# Mutating a nanobody against an anti-sigma factor antagonist

Our target is an anti-sigma factor antagonist from Amycolatopsis.

Target sequence: MATAETGFSLTVSDGARVVVTGELDLVTSPKLQEALAELVEAGTPAIEADLTGVTFFDSSALNVLLQTQKLVGEREVTLTISPSRQVRRVIDLTGVAEQFTLA

Starting nanobody, numbered sequentially along the chain: QVQLVESGGGLVQAGGSLRLSCAASGYISSVFFMGWYRQAPGKERELVAGINLGNGDTYYADSVKGRFTISRDNAKNTVYLQMNSLKPEDTAVYYCAAIDSRYNMRAYWGQGTQVTVSS

Predicted complex (target, then binder):
């Protein structure tokens, strides 16, 4: 069952895939940070972040992705991000697309 | 509105150094990322170096890693790009940009400064 927060949902499937819908902002981004960090710490070799349902994406959310990419780069872990239009726009605007593997 | 004033470009011989400066002014309280971008003739504009103004993390293009350093003077709202061991391939117009979290993310760009590295 999705949480009662307005439109926000985060699920982890098969210990490797994090699916987010709704808004990633200062309030919700820590949940994404925790989910991704747990998968990295567990040694998950290929992590998928499905952000195709994300409708709002701010600097706090971008920071979570950048920090996670730095963490996986220190290990034999890969992170693949499936962006929504809004997520892609922010990544392109800041010019950090080459820091990520985008699907 | 954010205003960016760039300085420090010029002509330098290969192996030399330059330091670019970008002073930000205006309504800057929601600017969260600043960076240096470059565009060489016939090439796409690319991020050279960026800095997250909240936590200080820095990001570099692979081609400049180890040679360029981005830094910030918080008191002056200025970012710097120290460019060492310059190569002819670094020749480009260098632009400063500031990314504002308002208005569904908005970028402000400087006018650009030419860096030319001769062999």
């Amino acid at each position: 069952m999705a949480t009662a927060e307005t439109g926000f949902s985060l699920t982890v499937s098969d210990g490797a895939r994090v699916v987010v819908t709704g808004e990633l902002d200062l309030v919700t981004s820590p949940k994404l940070q925790e989910a991704l960090a747990e998968l990295v710490e567990a040694g998950t070799p290929a992590i998928e972040a499905d952000l195709t349902g994300v409708t709002f994406f701010d600097s706090s959310a971008l920071n979570v992705l950048l920090q996670t990419q730095k963490l996986v780069g220190e290990r034999e872990v890969t992170l693949t991000i499936s962006p929504s239009r809004q997520v892609r726009r922010v990544i392109d605007l800041t010019g950090v697309a080459e820091q990520f593997t985008l699907a | 509105q954010v205003q960016l004033v760039e300085s420090g470009g010029g002509l330098v011989q290969a192996g030399g150094s330059l330091r670019l400066s970008c002073a930000a002014s205006g309504y800057i309280s929601s600017v969260f990322f600043m960076g240096w971008y470059r565009q060489a003739p016939g090439k796409e504009r690319e991020l050279v170096a960026g800095i997250n103004l909240g936590n200080g993390d820095t990001y570099y293009a692979d081609s400049v890693k180890g040679r360029f350093t981005i830094s910030r003077d918080n008191a002056k709202n200025t970012v710097y790009l120290q460019m060492n061991s310059l190569k002819p391939e670094d020749t480009a117009v260098y632009y400063c940009a500031a990314i504002d979290s308002r208005y569904n993310m908005r970028a402000y760009w400087g006018q650009g400064t030419q860096v030319t590295v001769s062999s």

Every structure and binding outcome here comes from computation rather than experiment.

## F32R, F33Y and I99E

We begin with three hydrophobic binder residues. F32 rests against the target's S59 and L62, F33 against its V96, and I99 against its L93 and T94. With F32R, F33Y and I99E, the variant ranks lower than the starting design, which remains the running best. No reliable pose emerges, but placing charges against largely nonpolar surface is a plausible cost.

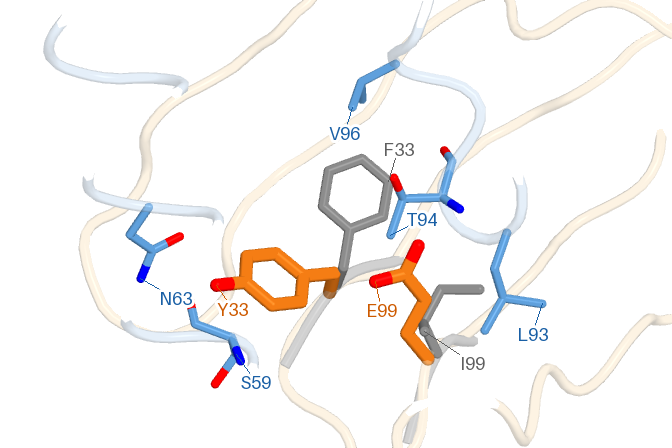
F33Y and I99E overlaid on the earlier pose, with old side chains gray, new ones orange, and target S59, N63, L93, T94 and V96 blue. Here and below, any dashes link polar atoms that lie close in one sampled model; a bond that most other predictions lack is treated as absent in the text.

## Y103W, N104Q and R106A

Now look at CDR3, the binder's third variable loop. Y103 has no steady partner, N104 hydrogen-bonds to target Q86 and makes a backbone bond with target R89, and R106 grazes target L93. Together, Y103W, N104Q and R106A are predicted to impair binding. The placement is uncertain, though the longer glutamine may fit the asparagine's bonding geometry poorly.

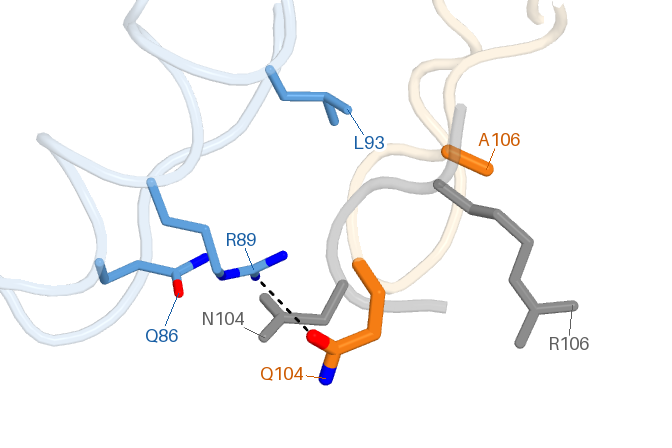
N104Q and R106A beside target Q86, R89 and L93.

## F33M

What happens if we change only F33, the CDR1 ring lying on target V96? F33M ranks higher and becomes the running best. Methionine keeps the V96 contact, while binder I99 loses its contact with target L93. A flexible hydrophobic chain may fit more easily than a rigid ring, but the contacts alone don't explain the gain.

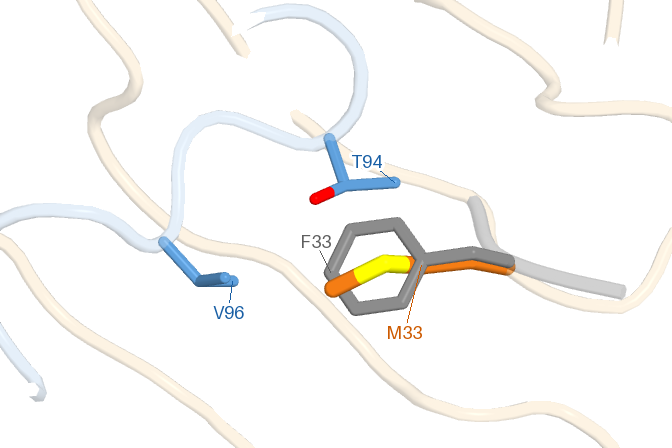
F33M beside target T94 and V96.

## M33T, I99F and N104A

Building on that design, M33T shortens the side chain on target V96, I99F puts a ring where isoleucine meets target T94, and N104A removes the amide bonded to target Q86. This variant comes out far behind in the prediction, with no dependable pose. Lost packing, crowding and a missing hydrogen bond could all contribute.

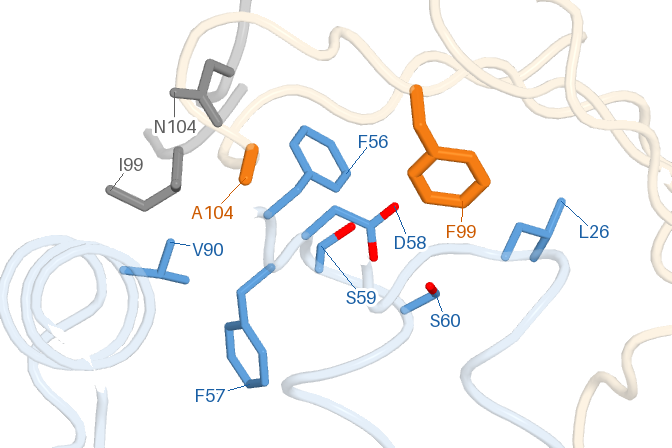
N104A and I99F with target L26, F56, F57, D58, S59, S60 and V90.

## N55I

Over in CDR2, binder N55 only brushes target Q67. N55I trades its amide for a branched hydrocarbon, and the ranking is essentially unchanged. Isoleucine does settle against Q67, so an added contact need not bring a predicted gain. The running best keeps N55.

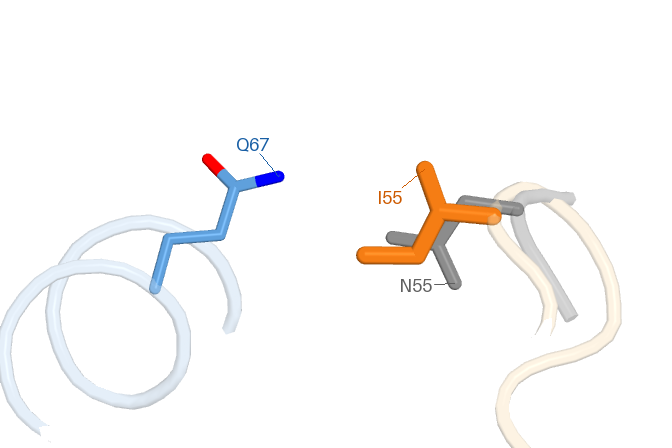
N55I next to target Q67.

## F32W, D57S and R106K

F32W enlarges the ring on target S59 and L62, while D57S and R106K alter light contacts with target K70 and L93, respectively. The variant is predicted to bind much more weakly. We have no trustworthy pose, so crowding by tryptophan is only a guess.

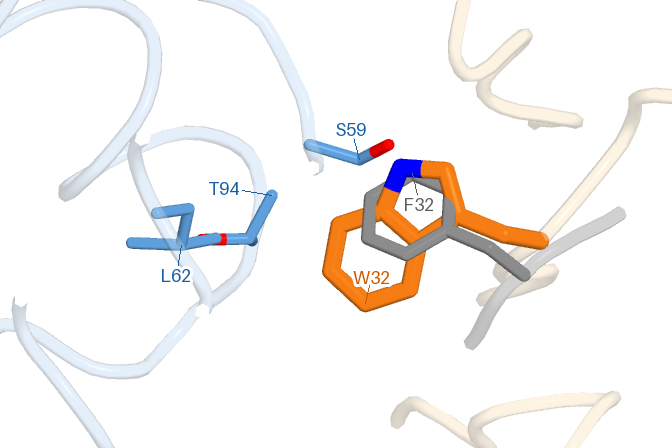
F32W with target S59, L62 and T94.

## F32S, N104Y and M105E

Binder M105 lies against the target's D58, S59 and V90. M105E makes it acidic, F32S takes the ring off target S59 and L62, and N104Y replaces the partner of target Q86. The combination ranks far lower and cannot be placed reliably. One suspect is repulsion between the new glutamate and D58.

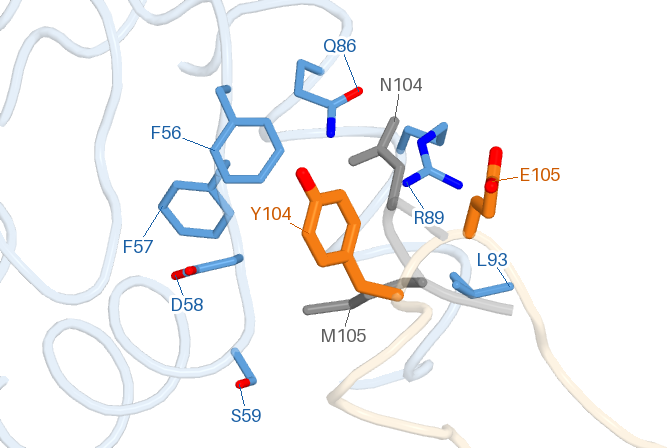
M105E and N104Y overlaid on the earlier pose, near target D58, S59, Q86 and R89.

## Y59F, N104S and A107L

Y59F strips the hydroxyl from the binder tyrosine on target L66 and Q99. N104S shortens the residue bonded to target Q86, and A107L enlarges one that skims target L93. Predicted binding is greatly impaired, and the pose is unresolved. Serine may fall short of Q86, or leucine may lack room.

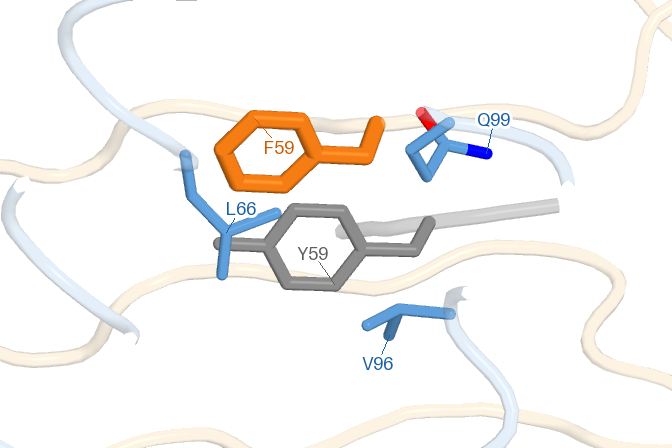
Y59F among target L66, V96 and Q99.

## F32L, S101T and R106M

F32L keeps a hydrophobic group where phenylalanine meets target S59 and L62. S101T and R106M change residues with glancing contacts to target S59 and L93, respectively. This variant ranks far below the running best. Without a credible pose, we cannot tell whether altered shape or the lost charge matters more.

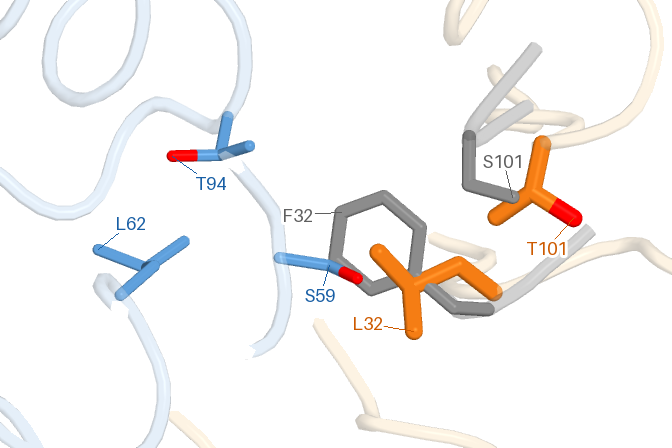
F32L and S101T overlaid on the earlier pose, with target S59, L62 and T94.

## F32L, N104P and M105Y

Here F32L, at target S59 and L62, joins N104P and M105Y, which replace the residues bonding to target Q86 and R89 and covering target D58, S59 and V90. The prediction puts this variant far behind, with no settled pose. Proline restricts the backbone and lacks an amide hydrogen, so it may distort CDR3.

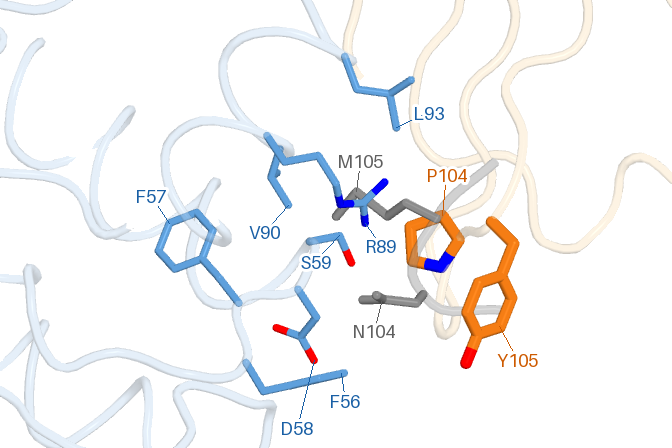
M105Y and N104P overlaid on the earlier pose, near target D58, S59, R89 and V90.

## N52D, N55D and Y59F

Binder N52 hydrogen-bonds to target N63, N55 sits at the edge of target Q67, and Y59 leans on target L66 and Q99. N52D, N55D and Y59F together are predicted to weaken binding sharply. The geometry is uncertain, but aspartate cannot donate a side-chain hydrogen bond as asparagine does, and two new charges may be costly to bury.

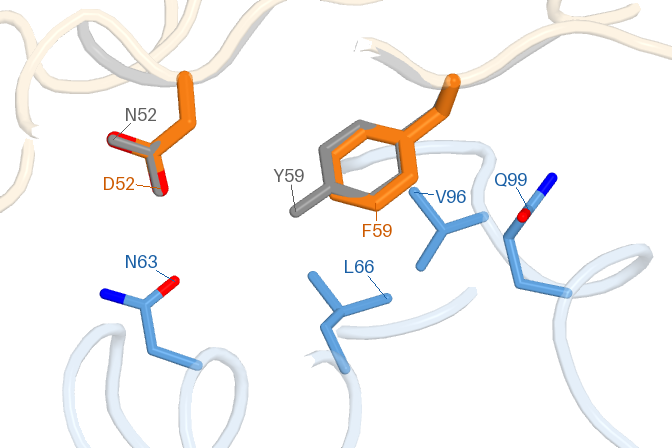
Y59F and N52D overlaid on the earlier pose, with target N63, L66, V96 and Q99.

## F32I, Y59L and I99F

Suppose we redistribute the rings. F32I removes one from target S59 and L62, Y59L removes another from target L66 and Q99, and I99F adds one at target T94. The result ranks much lower and has no convincing pose. All three replacements are hydrophobic, which suggests that shape matters too.

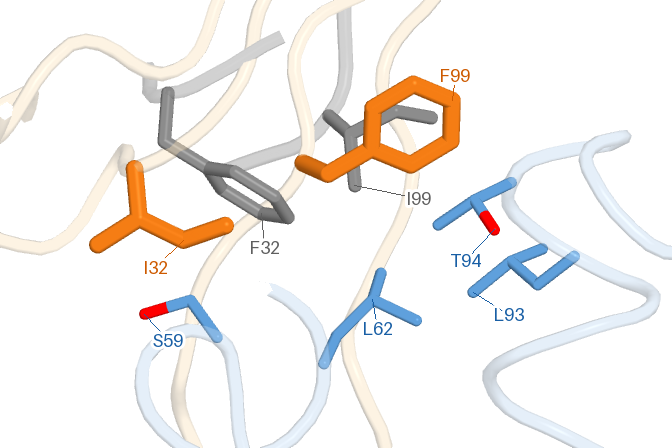
F32I and I99F with target S59, L62, L93 and T94.

## G54Q, N55I and S101T

Binder G54 has no lasting contact, while N55 and S101 just reach target Q67 and S59, respectively. With G54Q, N55I and S101T, the variant is predicted to bind much more tightly, and all three join M33 in the running best.

Q54 hydrogen-bonds to target S59 and N63, I55 lies against target N63 and Q67, and T101 still only grazes S59. Binder F32, Y59 and I99 also gain contacts with target T94, V96 and L93, respectively. Since N55I alone makes little difference, the glutamine's bonds are an attractive explanation, although the mutations may act together.

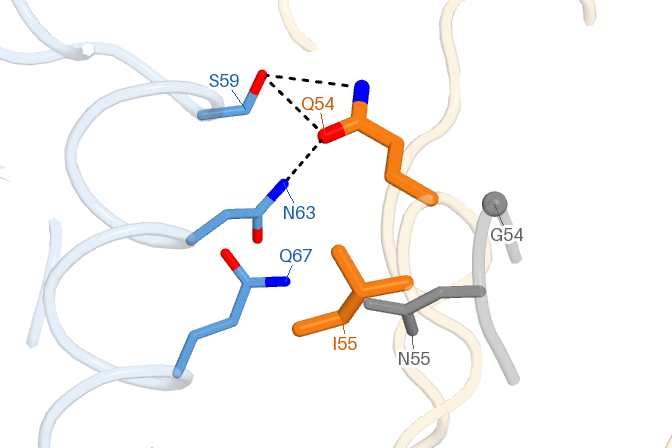
N55I and G54Q beside target S59, N63 and Q67.

## N52Q

N52Q adds one methylene to the binder side chain that hydrogen-bonds to target N63. The variant comes out far behind the new running best in the prediction. Q52 still bonds to N63, but look at its neighbors: Q54 loses both hydrogen bonds, and I55 loses its N63 contact. The extra length apparently preserves one interaction at the expense of those around it.

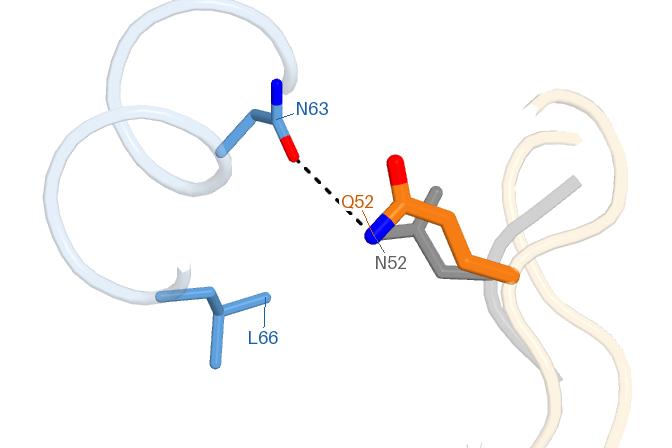
N52Q with target N63 and L66.

## F32Y, Q54K and Y59L

F32Y adds a hydroxyl to the ring on target S59, L62 and T94. Q54K replaces the amide bridging target S59 and N63, and Y59L shrinks the residue covering target L66, V96 and Q99. This variant ranks far lower, and its placement is unclear. Lysine's side chain cannot accept hydrogen bonds, and leucine covers less surface, so either could hurt.

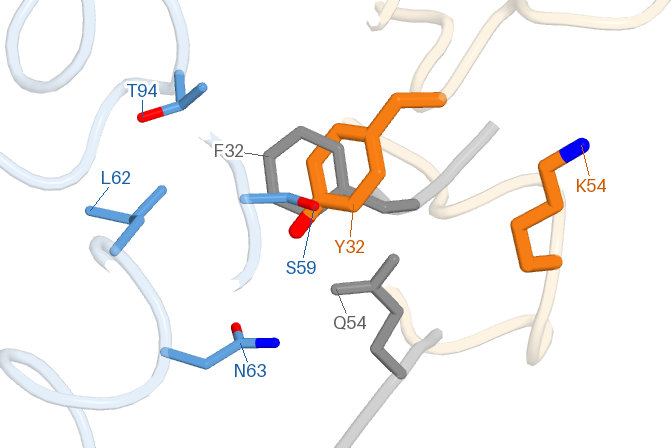
F32Y and Q54K near target S59, L62, N63 and T94.

## I55Q

Binder I55 rests on target N63 and Q67, and I55Q offers those amides a polar partner. The mutation is predicted to impair binding. Glutamine keeps both contacts and adds a hydrogen bond to Q67, and other contacts appear elsewhere. However, binder Q54 loses its bond to target S59, and binder Y37 and I99 lose their interactions with target L93. Those losses may outweigh the gains.

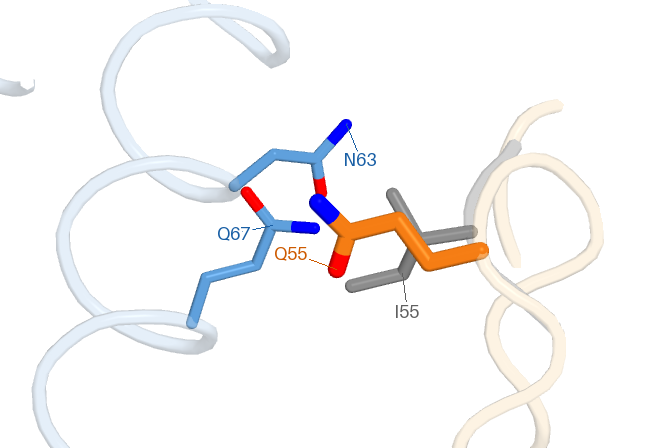
I55Q beside target N63 and Q67.

## F32L, I99S and R106W

F32L trims the side chain on target S59, L62 and T94. I99S and R106W change two neighbors of target L93, the first in firm contact and the second marginal. Predicted binding is much weaker, with no reliable pose. Serine may leave L93 poorly covered, though we cannot separate the three effects.

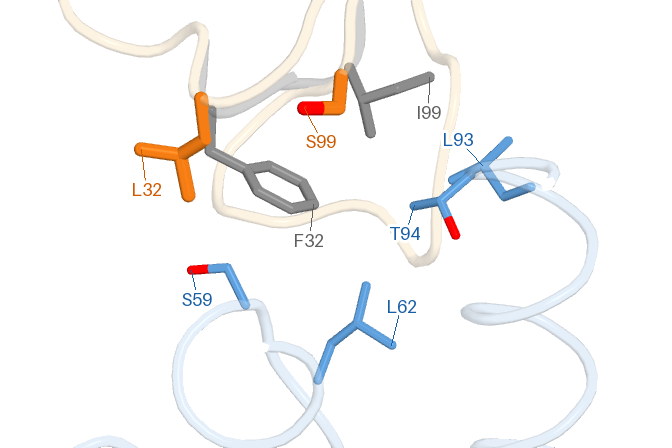
F32L and I99S overlaid on the earlier pose, with target S59, L62, L93 and T94.

## F32Q, Q54H and I55F

F32Q puts an amide in place of the ring on target S59, L62 and T94. Q54H replaces the bonding partner of target S59 and N63, and I55F enlarges the residue on target N63 and Q67. The variant ranks higher and becomes the running best.

The pose shifts. F55 now lies against target L26, S60 and N63, H54 just brushes L26, and Q32 retains only S59. Binder M33 picks up target S59 and L62, and binder Y37 settles on target T94. In exchange, Y37 loses its bond to the target's L93 backbone, binder N52 its bond to N63, and binder L47 its contact with target G95. Plausibly, F55 buries new hydrophobic surface while M33 fills in for the missing ring, but no mutation is tested alone.

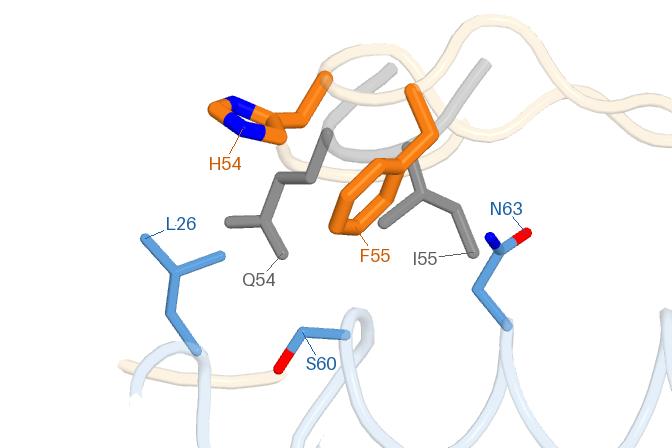
I55F and Q54H near target L26, S60 and N63, with the old binder overlaid on the new pose.

## The design with F32Q, F33M, G54H, N55F and S101T

That variant is our overall best. It ranks far higher than the start, and its interface is predicted with confidence.

Final sequence: QVQLVESGGGLVQAGGSLRLSCAASGYISSVQMMGWYRQAPGKERELVAGINLHFGDTYYADSVKGRFTISRDNAKNTVYLQMNSLKPEDTAVYYCAAIDTRYNMRAYWGQGTQVTVSS

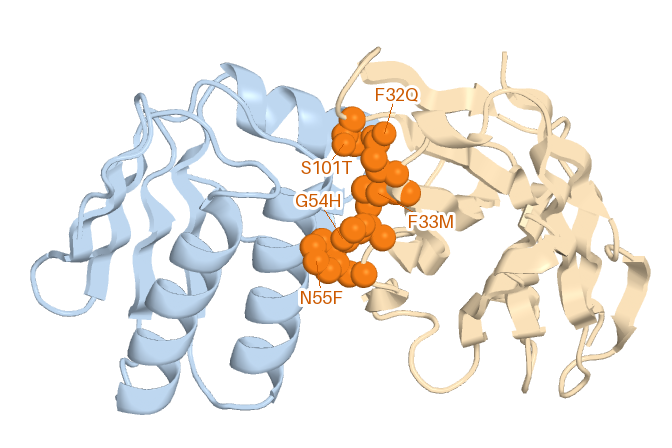
The whole final complex, with the target pale blue, the binder pale orange and side chains that differ from the start as orange spheres.

So what does this target want? The predictions favor hydrophobic cover for its helices: binder M33 on target L62 and T94, Y59 on target L66 and V96, I99 on target L93 and T94, and M105 on target R89, V90 and L93. At binder position 33, methionine outranks phenylalanine in a direct comparison. At position 55, isoleucine outranks glutamine but only ties with asparagine, and phenylalanine reaches target L26 in the best design.

Polar partners complete the modelled interface. Binder N52 and T101 hydrogen-bond to the backbone of target S59, Y37 to the backbone of target T94, and D57 to target N63, while binder R102 forms a salt bridge with target D58.

The predictions argue against lengthening binder N52 to glutamine. More tentatively, they disfavor acidic residues at binder positions 52, 55, 99 and 105, and replacing Y59 or N104, all changes tested only in groups. Binder position 32 shows why that caution matters: many lower-ranking variants lose its phenylalanine, yet so does the best design. Overall, the predictions favor side chains that fit alongside their neighbors over any single extra contact.